# Side-chain changes in a minibinder modelled against amicyanin

Target, amicyanin from Pseudomonadota: MNITLIRQCARQLAIALAIKGLVGAMPSACAEEPAQQVAAVSAPVVSIDNFAFNKDTLTVPAGTKVTWTNHDDMLHTIVDETKSFKSDPLDSGDSFSHVFDKPGTYKYFCSLHPHMTGTIIVQ

Starting binder: QQHKEEMKKEMKKEMKKYQKAFIKAQDNPEHAGMIMEQMMEFAAENWKEVFSKEEMRELLKEMMGSHLSEEDIEYVLNQ

Modelled complex:
């Protein structure tokens, strides 16, 4: 009787809440799948050149560090529309980085040049 | 020729100091406005010996984008 109930609870808990460790009959799913996270730690670079971001839209996995590098001889900034991130002024050759931990769509702009816009899609 | 290009670099460097201050002050509109006026006064006093009128117009547009009106730019250029 208890074995059937335990298997049923383990299946339901694995579906609803993977963070609980209440599994008495774990199949070979104890094998970890860690290697597929490598792409999330790539460091894509968005170049600022001629008053534009070289990637209008950039899609990245959650956990990705994105770096902006200013190649103009004018100051630029990186400001999220919801203000979840904001760079200091970037002079020529300066960089700003932000780690995107939460899935979502992040629209940003330069506060000196509001027509300079870009989008990060975090999946 | 070489001297003129160095004067352009020095004027841009000084104007960038005003831009950095403006960015840091954007949460205080009165302070940001004062810094903008100071940059415009600096530009108005110094541009003629350094830039052509068209060079200065483009520089003001590039540095401040929509933060300067066309009237503000023409004020600087007509000093």
């Amino acid at each position: 009787m208890n074995i059937t109930l335990i298997r049923q609870c383990a299946r339901q808990l694995a579906i609803a809440l993977a963070i609980k460790g209440l599994v008495g009959a774990m199949p070979s799913a104890c094998a970890e799948e860690p290697a597929q996270q490598v792409a999330a730690v790539s460091a894509p670079v968005v170049s600022i050149d001629n008053f534009a971001f070289n990637k209008d839209t950039l899609t990245v996995p959650a956990g990705t560090k994105v770096t902006w590098t200013n190649h103009d001889d004018m100051l630029h900034t990186i400001v999220d529309e919801t203000k979840s991130f904001k760079s200091d002024p970037l002079d020529s050759g300066d960089s700003f980085s932000h780690v995107f931990d939460k899935p979502g769509t992040y629209k940003y702009f330069c506060s000196l040049h509001p027509h300079m816009t870009g989008t990060i899609i975090v999946q | 020729q070489q001297h003129k290009e160095e004067m352009k670099k020095e004027m841009k460097k000084e104007m960038k100091k005003y831009q950095k201050a403006f960015i840091k002050a954007q949460d205080n509109p009165e302070h940001a406005g004062m810094i903008m006026e100071q940059m415009m006064e600096f530009a108005a006093e110094n541009w003629k010996e350094v830039f052509s009128k068209e060079e200065m117009r483009e520089l003001l547009k590039e540095m401040m984008g929509s933060h300067l009106s066309e009237e503000d730019i023409e004020y600087v250029l007509n000093q």

All structures and binding outcomes described here were computed, and none has been tested experimentally.

## The binder helices and the surface around target Met74

The first candidate combined p.Met63Tyr in binder helix 3 with p.Ser66Trp in the following loop, and predicted binding was reduced. Tyr63 still lay against target Met74, and Trp66 covered target His113, Pro114 and His115. However, the binder shifted, breaking its polar links to target Asp73 and separating its Leu59 from Met74. The added bulk probably cost more than it gained.

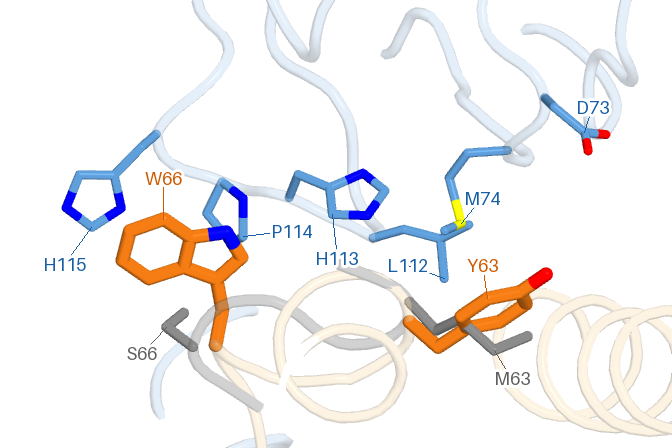
Changes p.Met63Tyr and p.Ser66Trp near target Met74 and His113 to His115, with old side chains gray, new ones orange and target residues blue. Only one of the repeated predictions is pictured each time, with dashes for its possible hydrogen bonds; the text counts only contacts that most of the models share.

With p.Lys16Trp in helix 1, predicted binding fell sharply. The lysine had paired with target Asp91, hydrogen-bonded to the Asp73 backbone and rested on Leu75. The variant could not be placed reliably, plausibly because a bulky neutral ring suited this acidic site poorly.

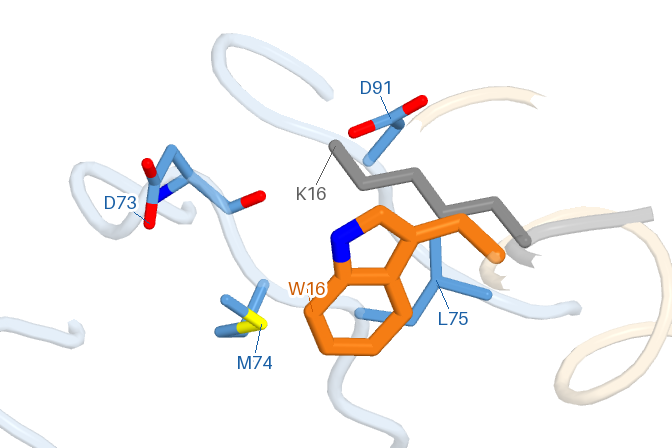
Change p.Lys16Trp superimposed on the earlier pose, beside target Asp73, Leu75 and Asp91.

The helix 3 change p.Met63Val reduced predicted binding. Valine still touched target Met74, but the binder moved, gaining contacts with target Leu112 while its Lys12 lost a salt bridge to Asp73. A short, branched residue may have fitted less well than flexible methionine.

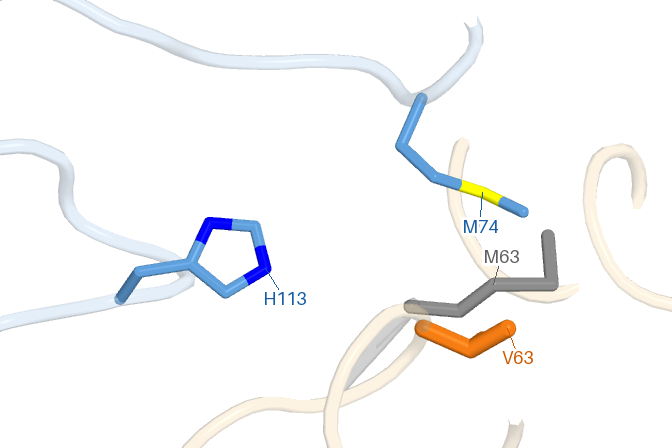
Change p.Met63Val beside target Met74 and His113.

After p.Ala43Val in helix 2, predicted binding was essentially unchanged. The pose moved, but neither residue made lasting contact with the target, and the starting sequence remained the working design.

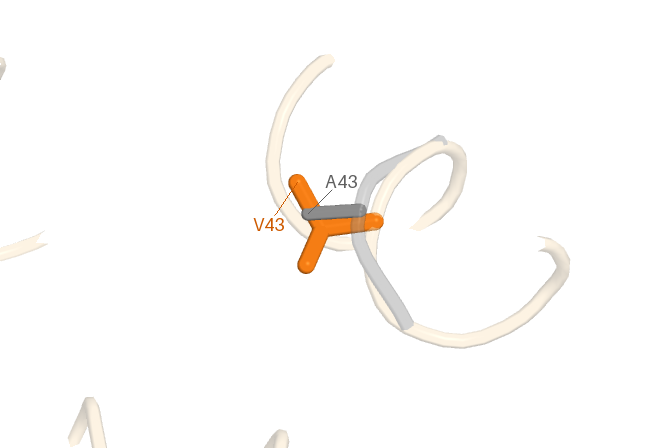
Change p.Ala43Val, with no target residue close enough to show.

## Helix 3 and the adjoining loop

Together, p.Glu62Gln in helix 3 and p.Ser66Asp in the loop improved predicted binding, and both entered the working design. Gln62 preserved the contact with target Phe51 and the backbone hydrogen bond to His113, and also reached Met74. Whereas Ser66 had only grazed target Pro114, Asp66 hydrogen-bonded to His115. Either the new bond or the removal of charge beside a hydrophobic patch could have helped.

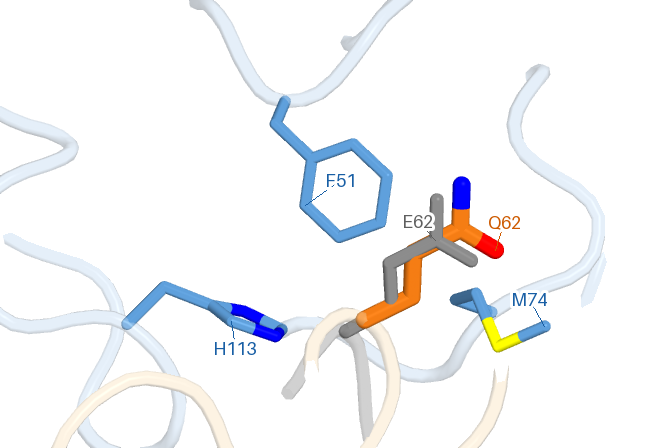
Change p.Glu62Gln among target Phe51, Met74 and His113.

The loop change p.His67Tyr improved predicted binding and was carried forward. Like histidine, tyrosine hydrogen-bonded to the backbone of target Ser111 and lay on Leu112, but it also met Pro114. In the adjusted pose, binder Asp66 settled against Pro114 too, while Gln62 left target Met74. The larger ring probably covered this nonpolar surface more fully.

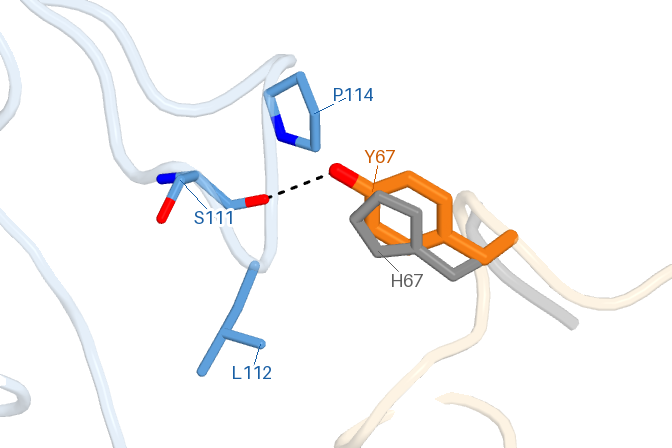
Change p.His67Tyr beside target Ser111, Leu112 and Pro114.

Introducing p.Leu59Asp into helix 3 greatly reduced predicted binding. Leucine had nestled against target Met74, which aspartate scarcely reached, and binder Lys12 lost its salt bridge to target Asp73. A short carboxylate was probably a poor partner for the nonpolar methionine.

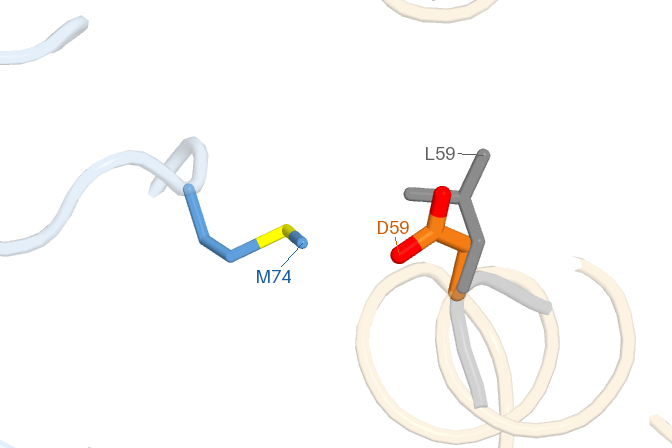
Change p.Leu59Asp next to target Met74.

## Contacts with target Leu75 and Pro114

A candidate carrying p.Lys16Tyr and p.Gln19Phe, both in helix 1, showed strongly reduced predicted binding. Lys16 had bridged target Asp73 and Asp91, and Gln19 had lain across Leu75 and Leu112. No dependable pose emerged for the variant. Loss of the lysine could explain this, as with tryptophan earlier, although Phe19 may have contributed.

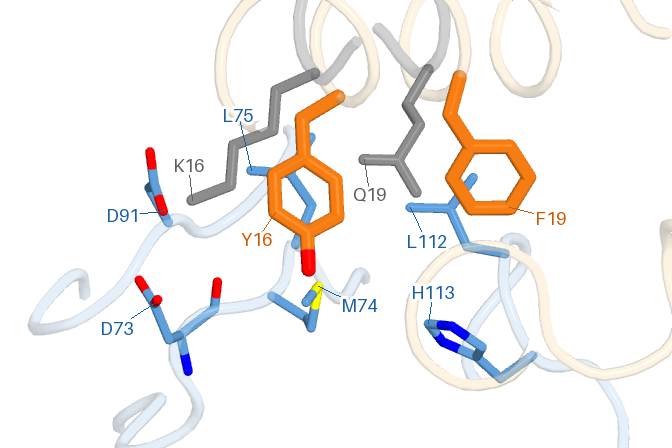
Changes p.Lys16Tyr and p.Gln19Phe superimposed on the earlier pose, near target Asp73, Leu75, Asp91 and Leu112.

The single change p.Gln19Met reduced predicted binding by a wide margin. Although hydrophobic, methionine only brushed target Leu75 and Leu112, and binder Met64 also lost contact with Leu112. Glutamine's shape or polar tip may have mattered, which would also fit the result with phenylalanine.

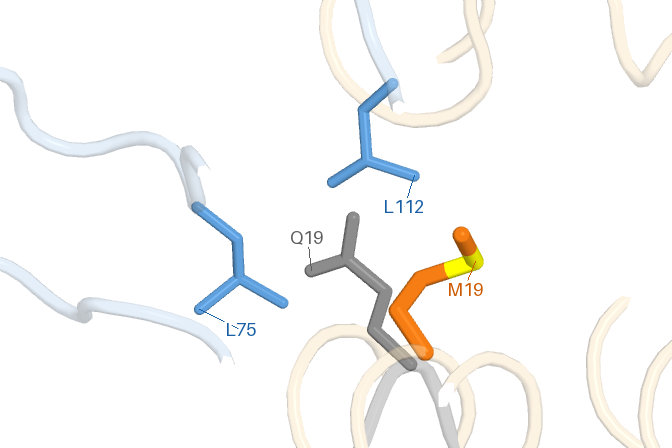
Change p.Gln19Met near target Leu75 and Leu112.

In the loop, p.Asp66Asn caused a large reduction in predicted binding. Asparagine stayed against target Pro114, but the binder shifted: its Tyr67 left Pro114, and its Gln19 and Met64 left target Leu112. Because aspartate and asparagine are similar in size, the result suggested a role for the negative charge.

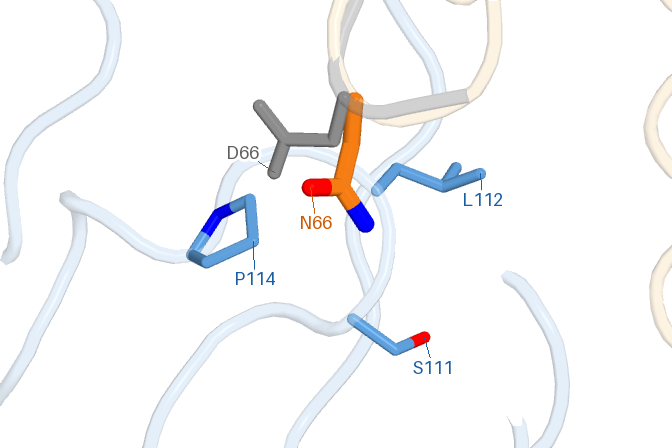
Change p.Asp66Asn near target Ser111, Leu112 and Pro114.

When p.Gln62Lys was paired with p.Asp66Lys, predicted binding dropped steeply. Lys62 kept the glutamine's contacts, and Lys66 remained on target Pro114. In a shifted pose, however, Lys66 bonded to the target Ser111 backbone, binder Tyr67 lost that bond, and packing on target Leu112 thinned. Charge reversal at position 66 was a plausible cause but was not tested alone.

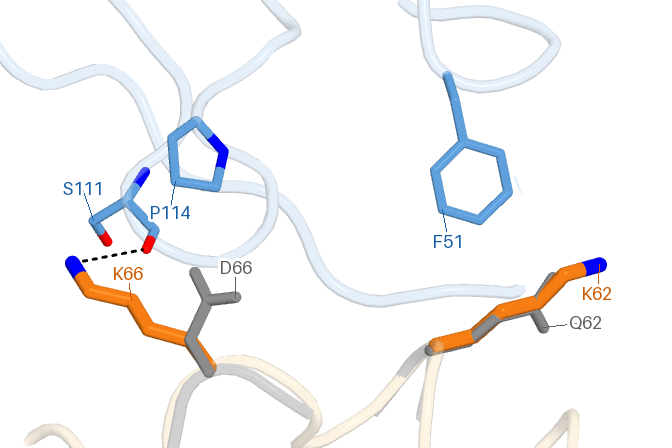
Changes p.Gln62Lys and p.Asp66Lys with target Phe51, Ser111 and Pro114.

## Helix 2 and the end of helix 1

The helix 2 change p.Glu45Lys left predicted binding about the same and was not retained. Neither side chain engaged the target consistently, which probably explained why reversing the charge mattered little here.

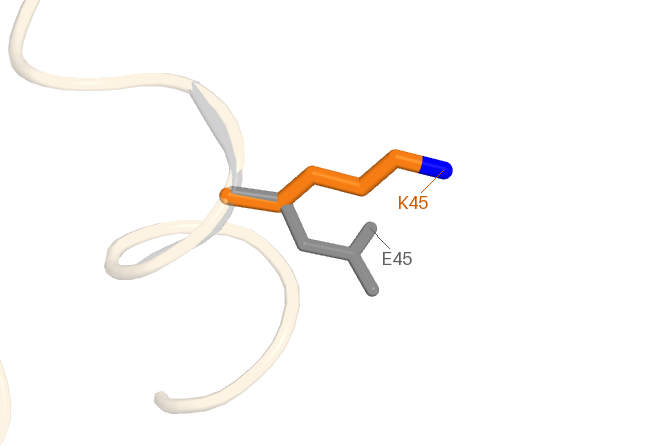
Change p.Glu45Lys, with no target residue in range.

Late in helix 1, p.Gln26Leu improved predicted binding and joined the working design. Glutamine had hydrogen-bonded to the backbone of target Ser111, whereas leucine leaned on Leu13 in a target helix. Burying the leucines against each other was apparently worth more than a polar bond for which water could compete.

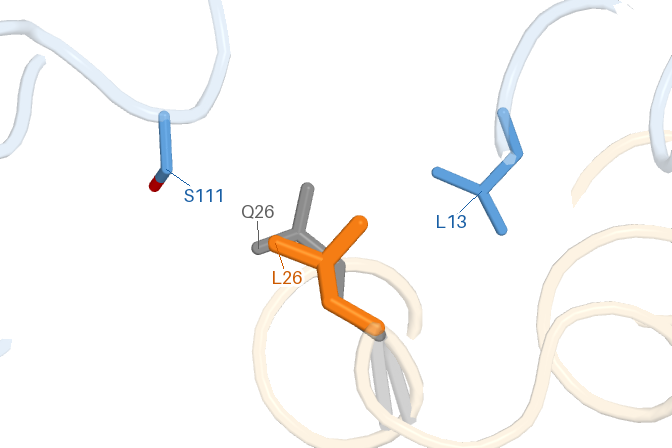
Change p.Gln26Leu with target Leu13 and Ser111.

With p.Glu41Asn in helix 2, predicted binding was effectively unchanged, and the working design kept glutamate. This position had no stable target partner before or after.

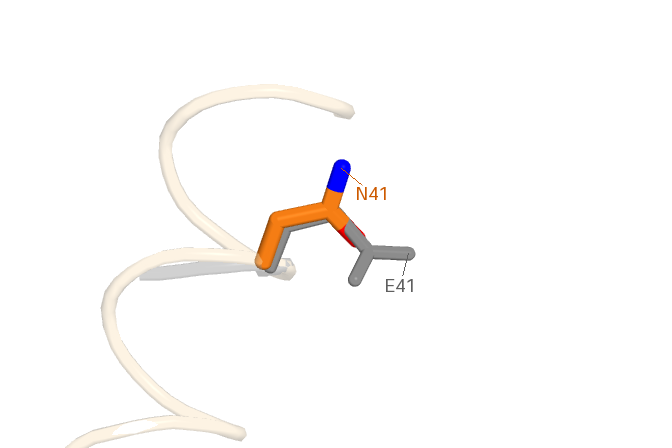
Change p.Glu41Asn, with no target residue near enough to draw.

## Contacts around target Met74 and Leu112

Combining p.Met63Gly in helix 3 with p.Tyr67Leu in the loop severely reduced predicted binding. Glycine made only glancing contact with target Met74, while leucine lost the bond to target Ser111 and the close fit against Leu112 and Pro114. The binder also shifted. Both changes removed contact surface, and glycine may additionally have loosened the helix.

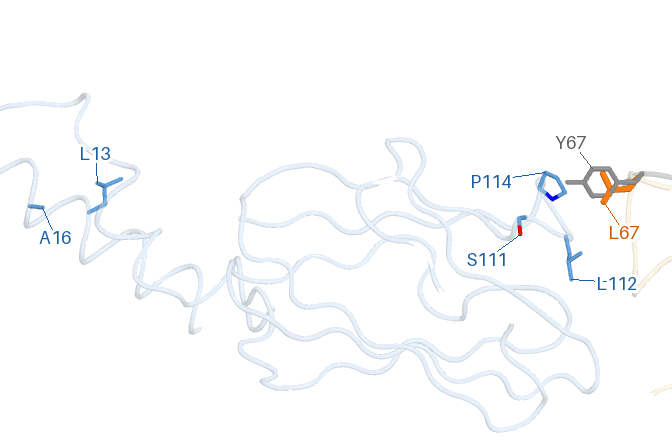
Change p.Tyr67Leu near target Ser111, Leu112 and Pro114.

The helix 1 pair p.Lys12Trp and p.Leu26Ile left predicted binding much reduced. Trp12 lay on target Asp73 and Met74 but could not form the lysine's salt bridge, and binder Leu59 lost its contact with Met74. Ile26 gave up target Leu13 and only skimmed Ser111, perhaps because it branches closer to the backbone. A new salt bridge from binder Asp27 to target Lys83 did not compensate.

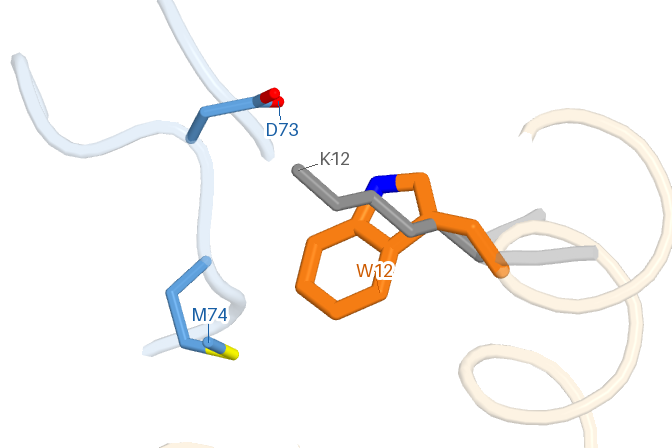
Change p.Lys12Trp beside target Asp73 and Met74.

On its own, p.Met63Phe reduced predicted binding. The ring maintained contact with target Met74, but binder Leu59 and Met64 parted from target Met74 and Leu112, respectively. As with the other replacements here, methionine's length and flexibility seemed hard to match.

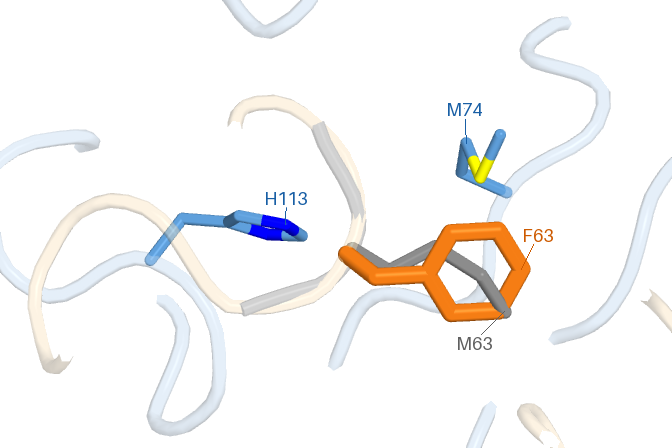
Change p.Met63Phe near target Met74 and His113.

Restoring the original loop residues through p.Asp66Ser and p.Tyr67His reduced predicted binding. His67 still bonded to target Ser111 and touched Leu112, but the hydrogen bond to target His115 disappeared and neither residue sat firmly on Pro114. These losses probably accounted for the decline.

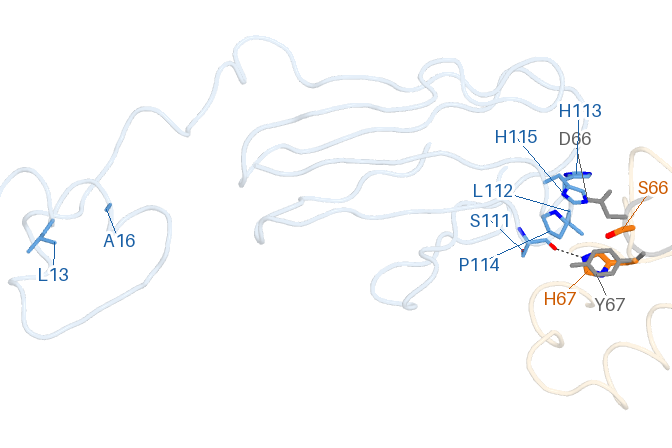
Changes p.Asp66Ser and p.Tyr67His along target Ser111 to His115.

## The whole interface

The best design overall carried p.Gln26Leu, p.Glu62Gln, p.Ser66Asp and p.His67Tyr. Its predicted binding was greatly improved over the start, and its interface was modelled with confidence.

Final binder: QQHKEEMKKEMKKEMKKYQKAFIKALDNPEHAGMIMEQMMEFAAENWKEVFSKEEMRELLKQMMGDYLSEEDIEYVLNQ

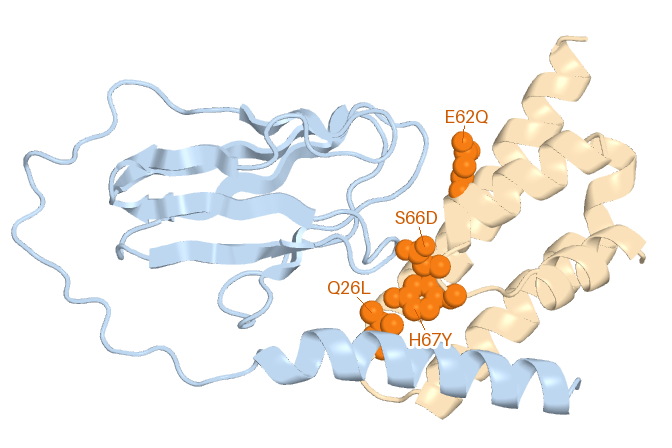
The final complex, with the target pale blue, the binder pale orange and side chains that differ from the start as orange spheres.

The predictions favored lysines at binder positions 12 and 16, facing the target's acidic Asp73 and Asp91, and glutamine at 19, across target Leu75 and Leu112. Around target Met74, they preferred hydrophobic Leu59 and flexible Met63, accompanied by neutral Gln62. The target loop from Ser111 to His115 was best matched by a negatively charged Asp66 and by Tyr67, which combined ring packing with a hydrogen bond. Binder Leu26 extended the nonpolar contact to target Leu13.

The predictions disfavored candidates that replaced those lysines with aromatic residues, made position 19 hydrophobic, put aspartate at 59, shortened or enlarged Met63, or removed the negative charge at 66. The changes tried at positions 41, 43 and 45, away from the target, made little predicted difference.